The target was a DUF2288 domain-containing protein from Pseudomonadota.

Target sequence: MSVDTAGLKGKESMEEEKAKILGETAQIPWKDLQPWFAKGAVVNVSPELNLVDVAYALSIDDKERFERWTDENTVGAVTDAQALEWFDSNASLWAVVVRPWILVQVPAVE

Starting nanobody, numbered sequentially along the chain: QVQLVESGGGLVQVGGSLRLSCVVSGSISGIGAIGWYRQAPGKRREMVADIIGGSLTNYAGSVKGRFTISRDNAKKTSYLQMNNVKPEDTGVYYCRLDDDDDYWGQGTQVTVSS

In silico complex, binder last:
Amino acid sequence: MSVDTAGLKGKESMEEEKAKILGETAQIPWKDLQPWFAKGAVVNVSPELNLVDVAYALSIDDKERFERWTDENTVGAVTDAQALEWFDSNASLWAVVVRPWILVQVPAVE
Amino acid sequence: QVQLVESGGGLVQVGGSLRLSCVVSGSISGIGAIGWYRQAPGKRREMVADIIGGSLTNYAGSVKGRFTISRDNAKKTSYLQMNNVKPEDTGVYYCRLDDDDDYWGQGTQVTVSS
């Protein structure tokens, strides 16, 4: 009986990459992202999802997971209405760069 | 009318450290990303690191853990701290300001020798 070391290696590499993504995740004022919003580079991630998991999936080009999230409207481009609301409220968002995209997520309300 | 001036380049031994600076002068119209790019002879210019606002950083995989980008918005200056340098880090390092317009500095040479 042997352990599947390929599966264990894959999980360790995934966890290492997620730790990297977490370390690059920061809160940033929405106003600082306006130029990238204007270029269509900002992607909103629903609070229902784990931002690091979504960023990881994007980083490995997991098209099936992204198609599902897009179909569910849990991941998508920031709308003009969202952008205006965030601008007017001086929102700060969680953000992480996964080139060429910036993924953002509204922090949990307490 | 925006100018970017890099400094701090030079000769450094493998495993050593250098700190590059980029000073932005002139009027800028918004909050932009400041980035560092490099170009080795015969290769395309590649991203090394960038910083959006004061906190949102991104690094090329080849420099992560060794290089650190920062910015001092009051001084209009970005820094690239290069630690544990390797021969493949040799090249001309350019500062870029991605604002309403795209601005580049003249470059500063970094040469890693053993």
């Amino acid at each position: 009986m042997s352990v599947d070391t390929a599966g264990l290696k894959g999980k360790e590499s995934m966890e290492e990459e997620k730790a990297k993504i977490l370390g690059e995740t920061a809160q940033i004022p929405w106003k600082d992202l306006q130029p990238w919003f204007a270029k269509g580079a900002v992607v909103n991630v629903s609070p229902e999802l784990n931002l690091v998991d979504v960023a990881y999936a994007l980083s490995i080009d997991d098209k099936e997971r992204f198609e599902r999230w897009t179909d569910e409207n849990t991941v998508g481009a920031v709308t003009d209405a969202q952008a205006l609301e965030w601008f007017d409220s001086n929102a700060s968002l969680w953000a992480v760069v996964v080139r060429p995209w910036i993924l953002v997520q509204v922090p949990a309300v307490e | 009318q925006v100018q970017l001036v890099e400094s701090g380049g030079g000769l450094v031994q493998v495993g050593g450290s250098l700190r590059l600076s980029c000073v932005v002068s002139g009027s800028i119209s918004g909050i932009g990303a400041i980035g560092w790019y490099r170009q080795a002879p015969g290769k395309r210019r590649e991203m090394v690191a960038d910083i959006i606002g004061g906190s949102l950083t991104n690094y090329a995989g080849s420099v992560k853990g060794r290089f650190t980008i920062s910015r001092d918005n009051a001084k209009k200056t970005s820094y690239l701290q290069m630690n544990n340098v390797k021969p493949e880090d040799t090249g001309v390092y350019y500062c870029r300001l991605d604002d309403d317009d795209d601005y580049w500095g003249q470059g500063t040479q970094v040469t890693v020798s053993s």

Every structure and outcome here was computed, so all statements about binding are predictions and none is a measurement.

The first round changed the nanobody's threonine 57 to tyrosine, in CDR2, and predicted affinity fell. Thr57 had only grazed the target's Glu24, and with tyrosine the complex could not be modelled reliably. So faint a contact did little to explain the loss. The starting design remained the incumbent, the best design so far.

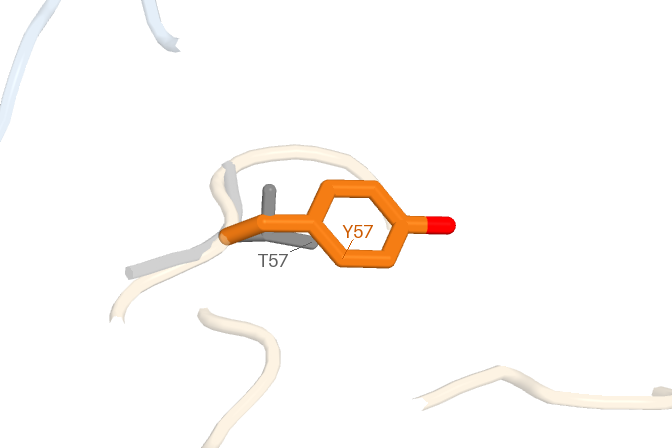
Threonine 57 to tyrosine, with no target residue near enough to draw; close-ups show old side chains in gray, new ones in orange and target residues in blue. Here and below, any dashes link polar atoms that lie close in one sampled model; some don't hold up in repeat predictions, and the text doesn't count them.

Next came two CDR2 replacements together, isoleucine 52 to glutamine and serine 55 to histidine. The variant was predicted to bind far worse. Ile52 had rested against the target's Ile28 and Trp36, while Ser55 had hydrogen-bonded to the backbone of target Gln27. No dependable binding arrangement emerged. A polar amide on a greasy surface could have been the trouble, as could a ring in place of a small hydroxyl.

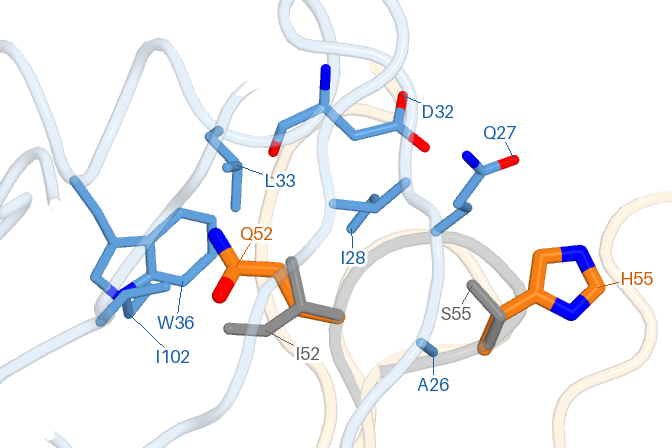
Isoleucine 52 to glutamine and serine 55 to histidine, overlaid on the earlier pose near target Gln27, Ile28 and Trp36.

In round three, alanine 33 to proline in CDR1 lowered predicted affinity. The alanine's methyl group had lain against the target's Trp36, and the proline variant's placement was uncertain. Proline restricts the backbone and removes its amide hydrogen, which may have disturbed a close fit.

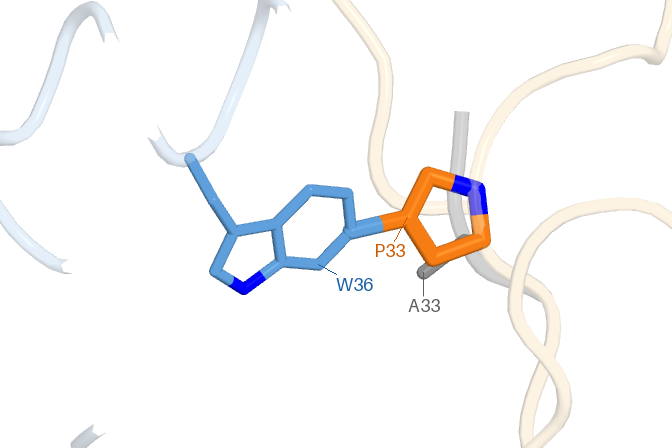
Alanine 33 to proline, beside target Trp36.

Also in CDR1, isoleucine 31 to leucine left predicted affinity about the same. Ile31 had leaned on the target's Asp32, whereas leucine only brushed that residue and Trp36. The exact shape of this side chain seemed to matter little, and the incumbent stayed.

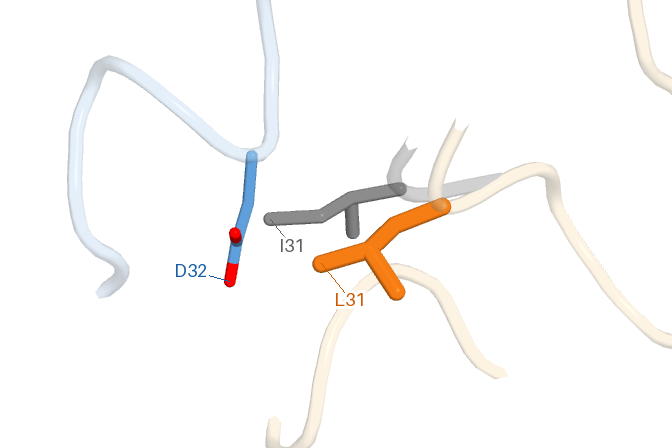
Isoleucine 31 to leucine, beside target Asp32.

Round five took the neighboring glycine 32 to asparagine, and predicted affinity rose. Glycine had made only glancing contact with the target's Trp36. Asparagine reached its Asp32 and Pro35 as well, though all three contacts were light. A modest polar side chain may have covered a little more of this partly polar surface. This variant became the incumbent.

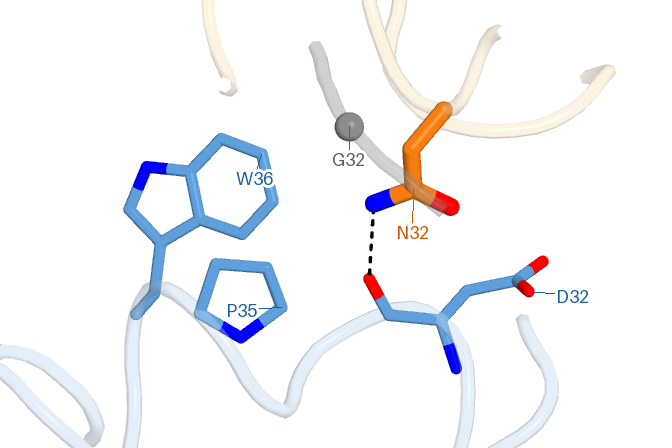
Glycine 32 to asparagine, with target Asp32, Pro35 and Trp36.

With isoleucine 52 to phenylalanine, predicted affinity was much lower. The isoleucine's packing against target Ile28 and Trp36 gave way to a complex with no settled geometry. Both side chains are hydrophobic, so the difficulty was perhaps one of fitting a larger, flat ring into the surroundings this particular design offered.

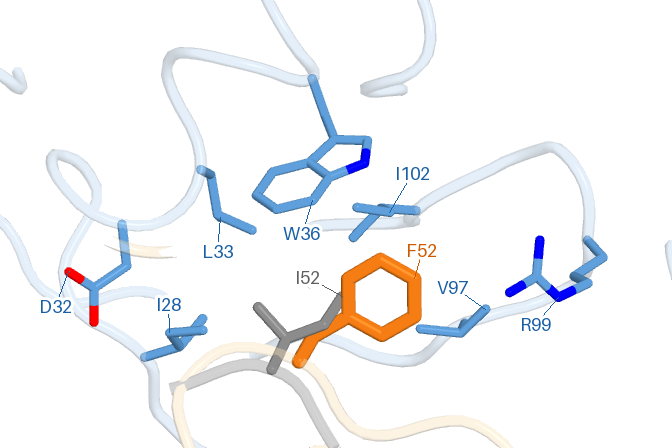
Isoleucine 52 to phenylalanine, among target Ile28, Trp36, Val97 and Ile102.

Round seven changed leucine 56 to threonine in CDR2, and predicted affinity dropped sharply. Leu56 had nestled among the target's Ile28, Ala95, Val96 and Val97, a hydrophobic patch formed by strands. The variant could not be placed with confidence. Threonine, being shorter, branched near the backbone and partly polar, probably covered that patch poorly.

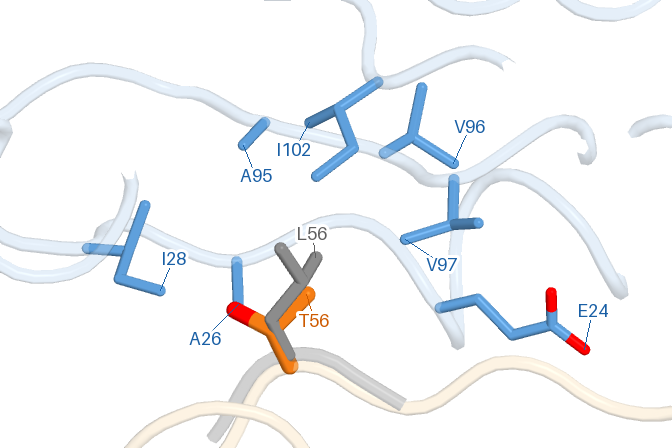
Leucine 56 to threonine, superimposed on the earlier pose by target Ile28, Ala95, Val96 and Val97.

Serine 55 to isoleucine was then paired with threonine 57 to tyrosine, and the pair was predicted to bind much worse. No trustworthy pose replaced the one in which Ser55 bonded to the backbone of target Gln27 and Thr57 skimmed target Glu24. Tyrosine alone had cost less in the first round, though on a slightly different design, so losing the serine's hydroxyl plausibly added to the damage.

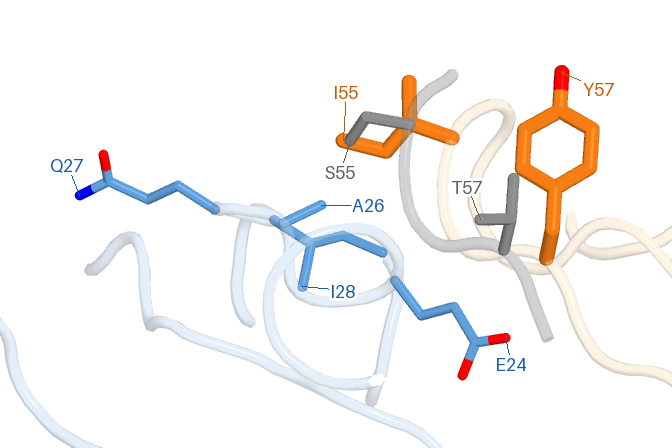
Serine 55 to isoleucine and threonine 57 to tyrosine, near target Glu24 and Gln27.

In round nine, alanine 33 to lysine sent predicted affinity steeply down. Alanine had sat against the target's Trp36, and with lysine the docking became uncertain. A long side chain may have lacked room there, and its positive charge would have been near the target's Arg99.

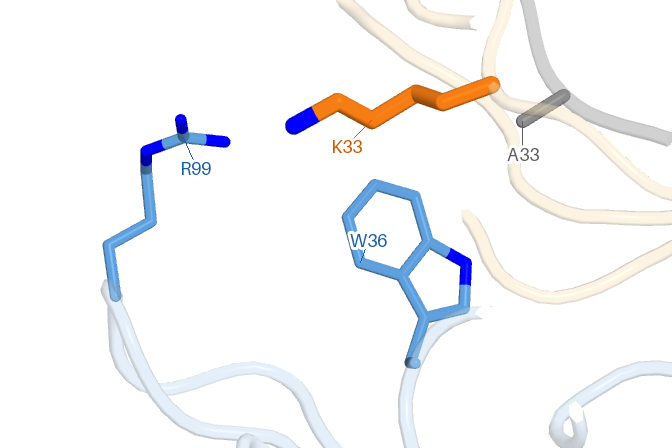
Alanine 33 to lysine, with target Trp36 and Arg99.

Round ten moved to CDR3, changing aspartate 99 to asparagine and aspartate 100 to tyrosine. Predicted affinity was higher. Neither aspartate had held a lasting contact with the target. Now the backbone of Asn99 hydrogen-bonded to target Lys39, and Tyr100 lay against target Pro35, a favorable kind of pairing between an aromatic ring and a proline. Elsewhere, the nanobody's Asn58 gained a hydrogen bond to target Glu24, while its Tyr59 stopped packing there. Two idle charges had become contacting residues, although their separate contributions were unknown. Both replacements were carried forward.

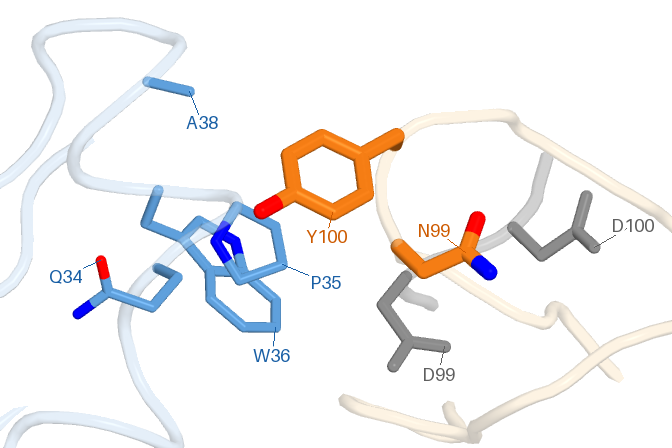
Aspartate 99 to asparagine and aspartate 100 to tyrosine, facing target Gln34, Pro35, Trp36 and Ala38.

After that, threonine 57 to lysine gave a variant predicted to bind better. Like threonine, lysine made only marginal contact with the target's Glu24, and no salt bridge appeared. The one new bond was some way off, between the nanobody's Asn32 and the backbone of target Asp32. Longer-range attraction to Glu24, which tyrosine could not have offered, may have helped, but the local contacts did not account for the gain. Lys57 joined the incumbent.

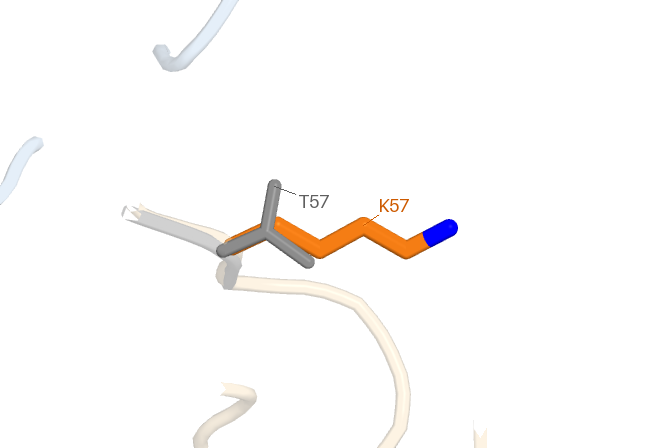
Threonine 57 to lysine, with no target residue close enough to be shown.

Round twelve combined asparagine 32 to tryptophan with alanine 33 to glutamate, and predicted affinity fell a long way. Asn32 had been bonding to the backbone of target Asp32 and packing against target Pro35 and Trp36. Tryptophan, for all its size, kept only a light touch on Trp36. Glu33 retained the alanine's contact with that residue and added a salt bridge to target Arg99. The nanobody's Ile31 and Asn99 also picked up contacts, with target Asp32 and Lys39 respectively. Crowding in CDR1 may have outweighed all this; a new salt bridge was no guarantee of a better prediction.

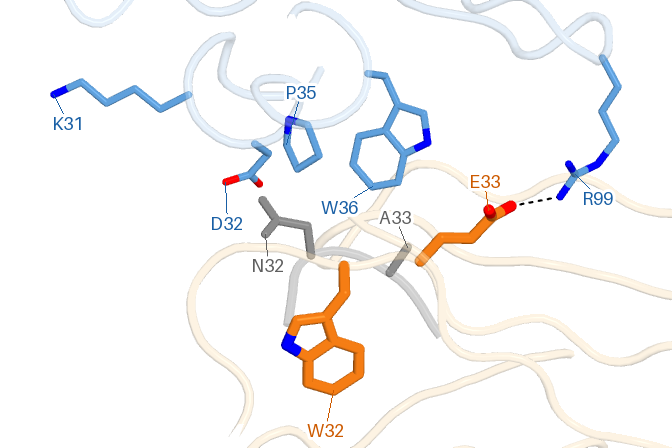
Asparagine 32 to tryptophan and alanine 33 to glutamate, with target Asp32, Pro35, Trp36 and Arg99.

Leucine 56 to tyrosine and tyrosine 59 to histidine, both in CDR2, were together predicted to bind far worse. Leu56 had covered the target's Ile28, Ala95 and Val97. Tyr59 was by then packing on target Glu24 again and hydrogen-bonding to it through its own backbone. The variant found no convincing position. Histidine could in principle keep a backbone bond, which cast suspicion on the bulky ring at 56 without proving it responsible.

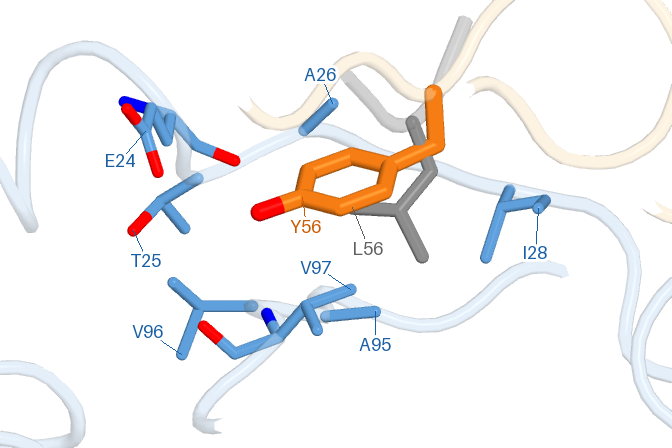
Leucine 56 to tyrosine, laid over the earlier pose near target Ile28, Ala95 and Val97.

Round fourteen introduced isoleucine 52 to leucine and asparagine 58 to leucine. Predicted affinity was far lower. Ile52 had contacted the target's Ile28 and Trp36, and Asn58 had hydrogen-bonded to its Glu24 while resting on its Val97. The new complex was too uncertain to read. Leucine at 58 had no way to make the amide's hydrogen bond, and the altered branching at 52 may also have mattered.

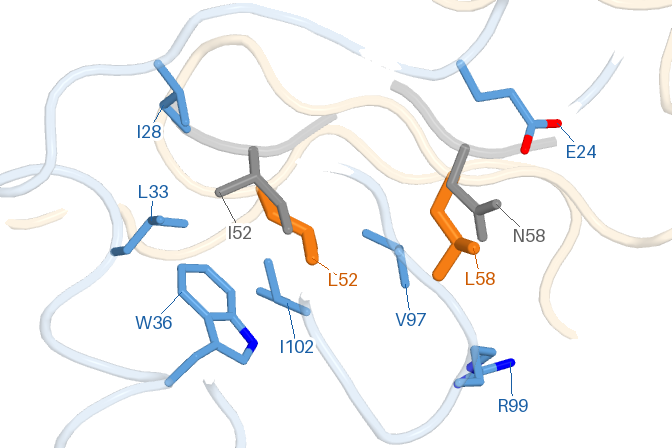
Isoleucine 52 to leucine and asparagine 58 to leucine, with target Glu24, Ile28, Trp36 and Val97.

Asparagine 58 to leucine was tried again, now with lysine 57 to threonine, and predicted affinity fell heavily. Leu58 packed against the target's Val97 and Arg99 but lacked the bond to Glu24, and Thr57 had no persistent contact. In CDR1, Asn32 lost its hold on target Asp32, Pro35 and Trp36, although Ile31 gained contact with that aspartate. Reversing round eleven presumably explained some of the drop, but its size suggested that position 58 also needed a polar group.

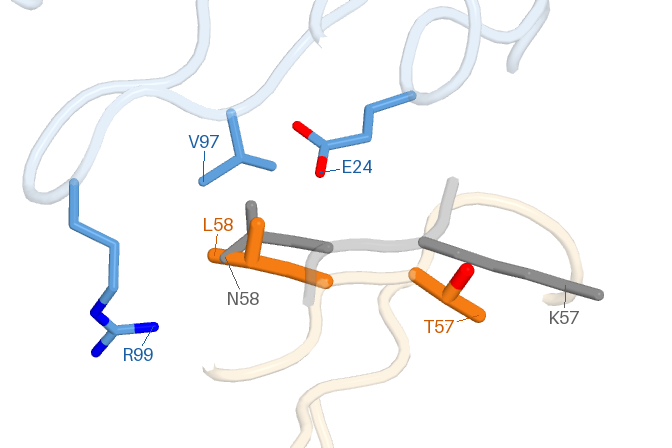
Asparagine 58 to leucine and lysine 57 to threonine, near target Glu24, Val97 and Arg99.

Round sixteen joined asparagine 32 to glycine with isoleucine 52 to phenylalanine, and predicted affinity rose. Glycine gave up the asparagine's hydrogen bond and packing, merely grazing the target's Trp36. Phe52 kept the isoleucine's contact with Trp36 and exchanged target Ile28 for Val97 and Ile102, so that its ring spanned hydrophobic residues from both helix and strands. The nanobody's Ile31 gained packing on target Asp32, and its Asn99 regained the backbone bond to target Lys39.

The same phenylalanine had fared badly in round six, when position 32 was asparagine. Since both positions faced the target's Trp36, glycine may have allowed the adjustment the ring needed. Positions 57, 99 and 100 had also changed in the meantime, so that explanation remained an inference. The double variant became the incumbent.

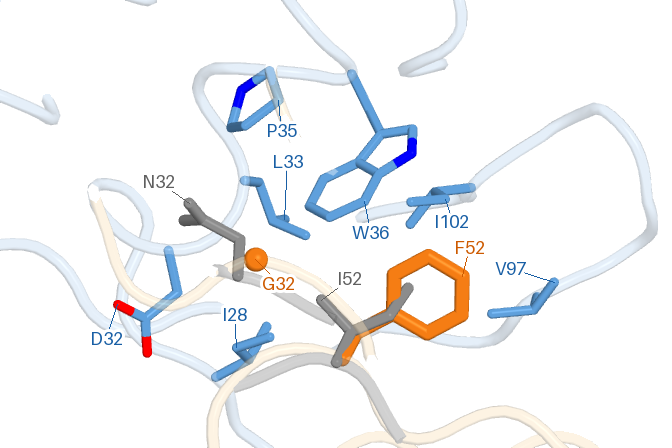
Isoleucine 52 to phenylalanine and asparagine 32 to glycine, with target Ile28, Trp36, Val97 and Ile102.

Then came leucine 56 to tryptophan with tyrosine 59 to lysine, and predicted affinity was much lower. Leu56 had fitted against target Ile28, Ala95 and Val97, Tyr59 had engaged target Glu24, and no reliable model of the new complex was obtained. Tryptophan may have been too large for the patch. Any attraction between the lysine and Glu24 was not enough to compensate.

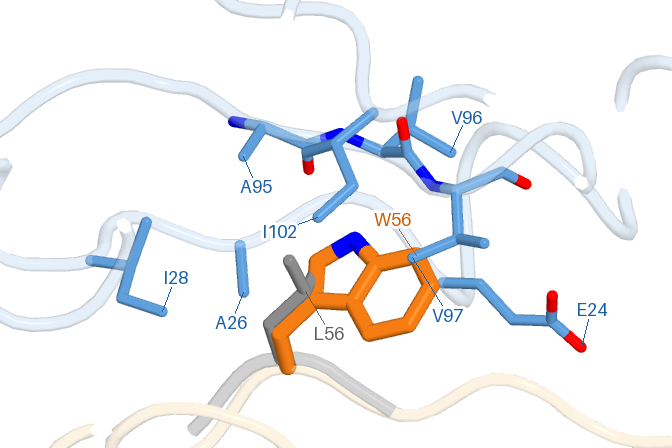
Leucine 56 to tryptophan, overlaid on the earlier pose beside target Ile28, Ala95 and Val97.

In round eighteen, leucine 56 to isoleucine and aspartate 98 to glutamine were predicted to bind far worse. Asp98, in CDR3, had packed on the target's Trp36 and formed a salt bridge with its Lys39, which neutral glutamine could not reproduce. Isoleucine kept the leucine's hydrophobicity but offered a different shape to the patch around target Ile28. The variant's pose was unresolved, and either replacement could have been the cause.

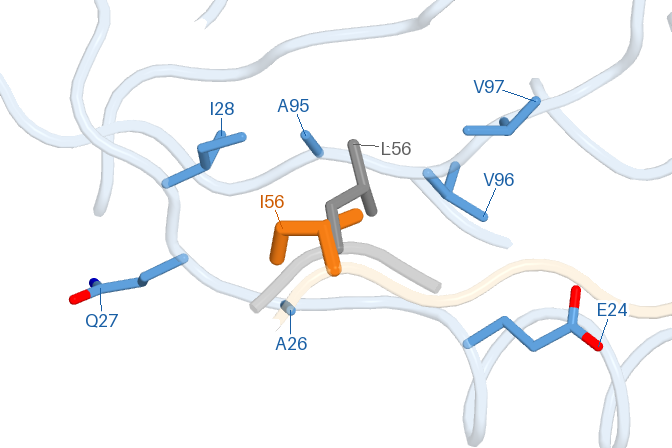
Leucine 56 to isoleucine, superimposed on the earlier pose with target Ile28, Ala95 and Val97.

Round nineteen changed glycine 53 to leucine in CDR2 and tyrosine 100 to phenylalanine in CDR3. Predicted affinity plunged. Gly53 had lain just within reach of the target's Ile28 and Asp32, and Tyr100 had rested on its Gln34 and Pro35. The variant had no well-defined placement. Phenylalanine preserved the ring, so crowding at 53 seemed the likelier cause, although the tyrosine's hydroxyl was never tested alone.

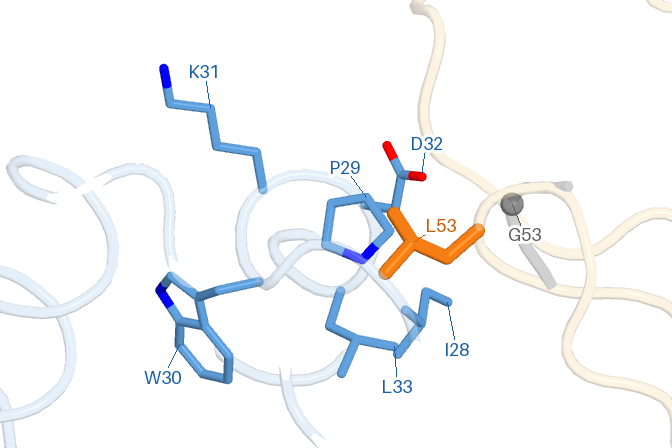
Glycine 53 to leucine, laid onto the earlier pose near target Ile28 and Asp32.

The best design overall was the one from round sixteen, predicted to bind far better than the start and with a confidently modelled interface. It carried isoleucine 52 to phenylalanine, threonine 57 to lysine, aspartate 99 to asparagine and aspartate 100 to tyrosine. Position 32 had returned to its original glycine.

Final nanobody: QVQLVESGGGLVQVGGSLRLSCVVSGSISGIGAIGWYRQAPGKRREMVADIFGGSLKNYAGSVKGRFTISRDNAKKTSYLQMNNVKPEDTGVYYCRLDNYDDYWGQGTQVTVSS

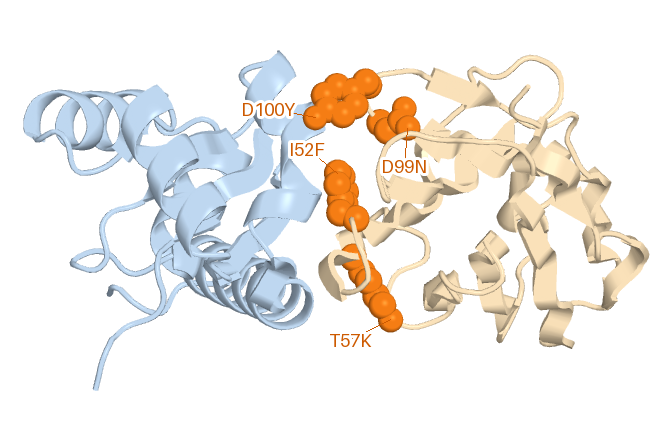
The whole final complex, with the target in pale blue, the nanobody in pale orange and side chains that differ from the start as orange spheres.

Taken together, the predictions favored a closely fitted hydrophobic center. The nanobody's Leu56 covered target Ile28, Ala95 and Val97, and every variant that replaced it did far worse. Phe52 covered target Trp36, Val97 and Ile102, and was favored in a design with glycine at 32. The small Ala33 sat against the same tryptophan.

Around that center, the predictions favored matched polar groups: Ser55 for the backbone of target Gln27, Asn58 and the Tyr59 backbone for target Glu24, and Asp98 and the Asn99 backbone for target Lys39. An aromatic Tyr100 suited target Gln34 and Pro35, and lysine was preferred at 57 for reasons that stayed unclear. The nanobody's Asp50 formed a salt bridge with target Arg99, which also met the framework's Tyr37 and Met47, while its Lys64 reached target Lys20 and Glu24; none of these nanobody positions was varied.

The predictions argued against proline or long charged side chains at 33 and against tyrosine at 57. Less certainly, because the replacements came in pairs, they disfavored bulk at 32 or 53 and the loss of the polar side chains at 55, 58 and 98.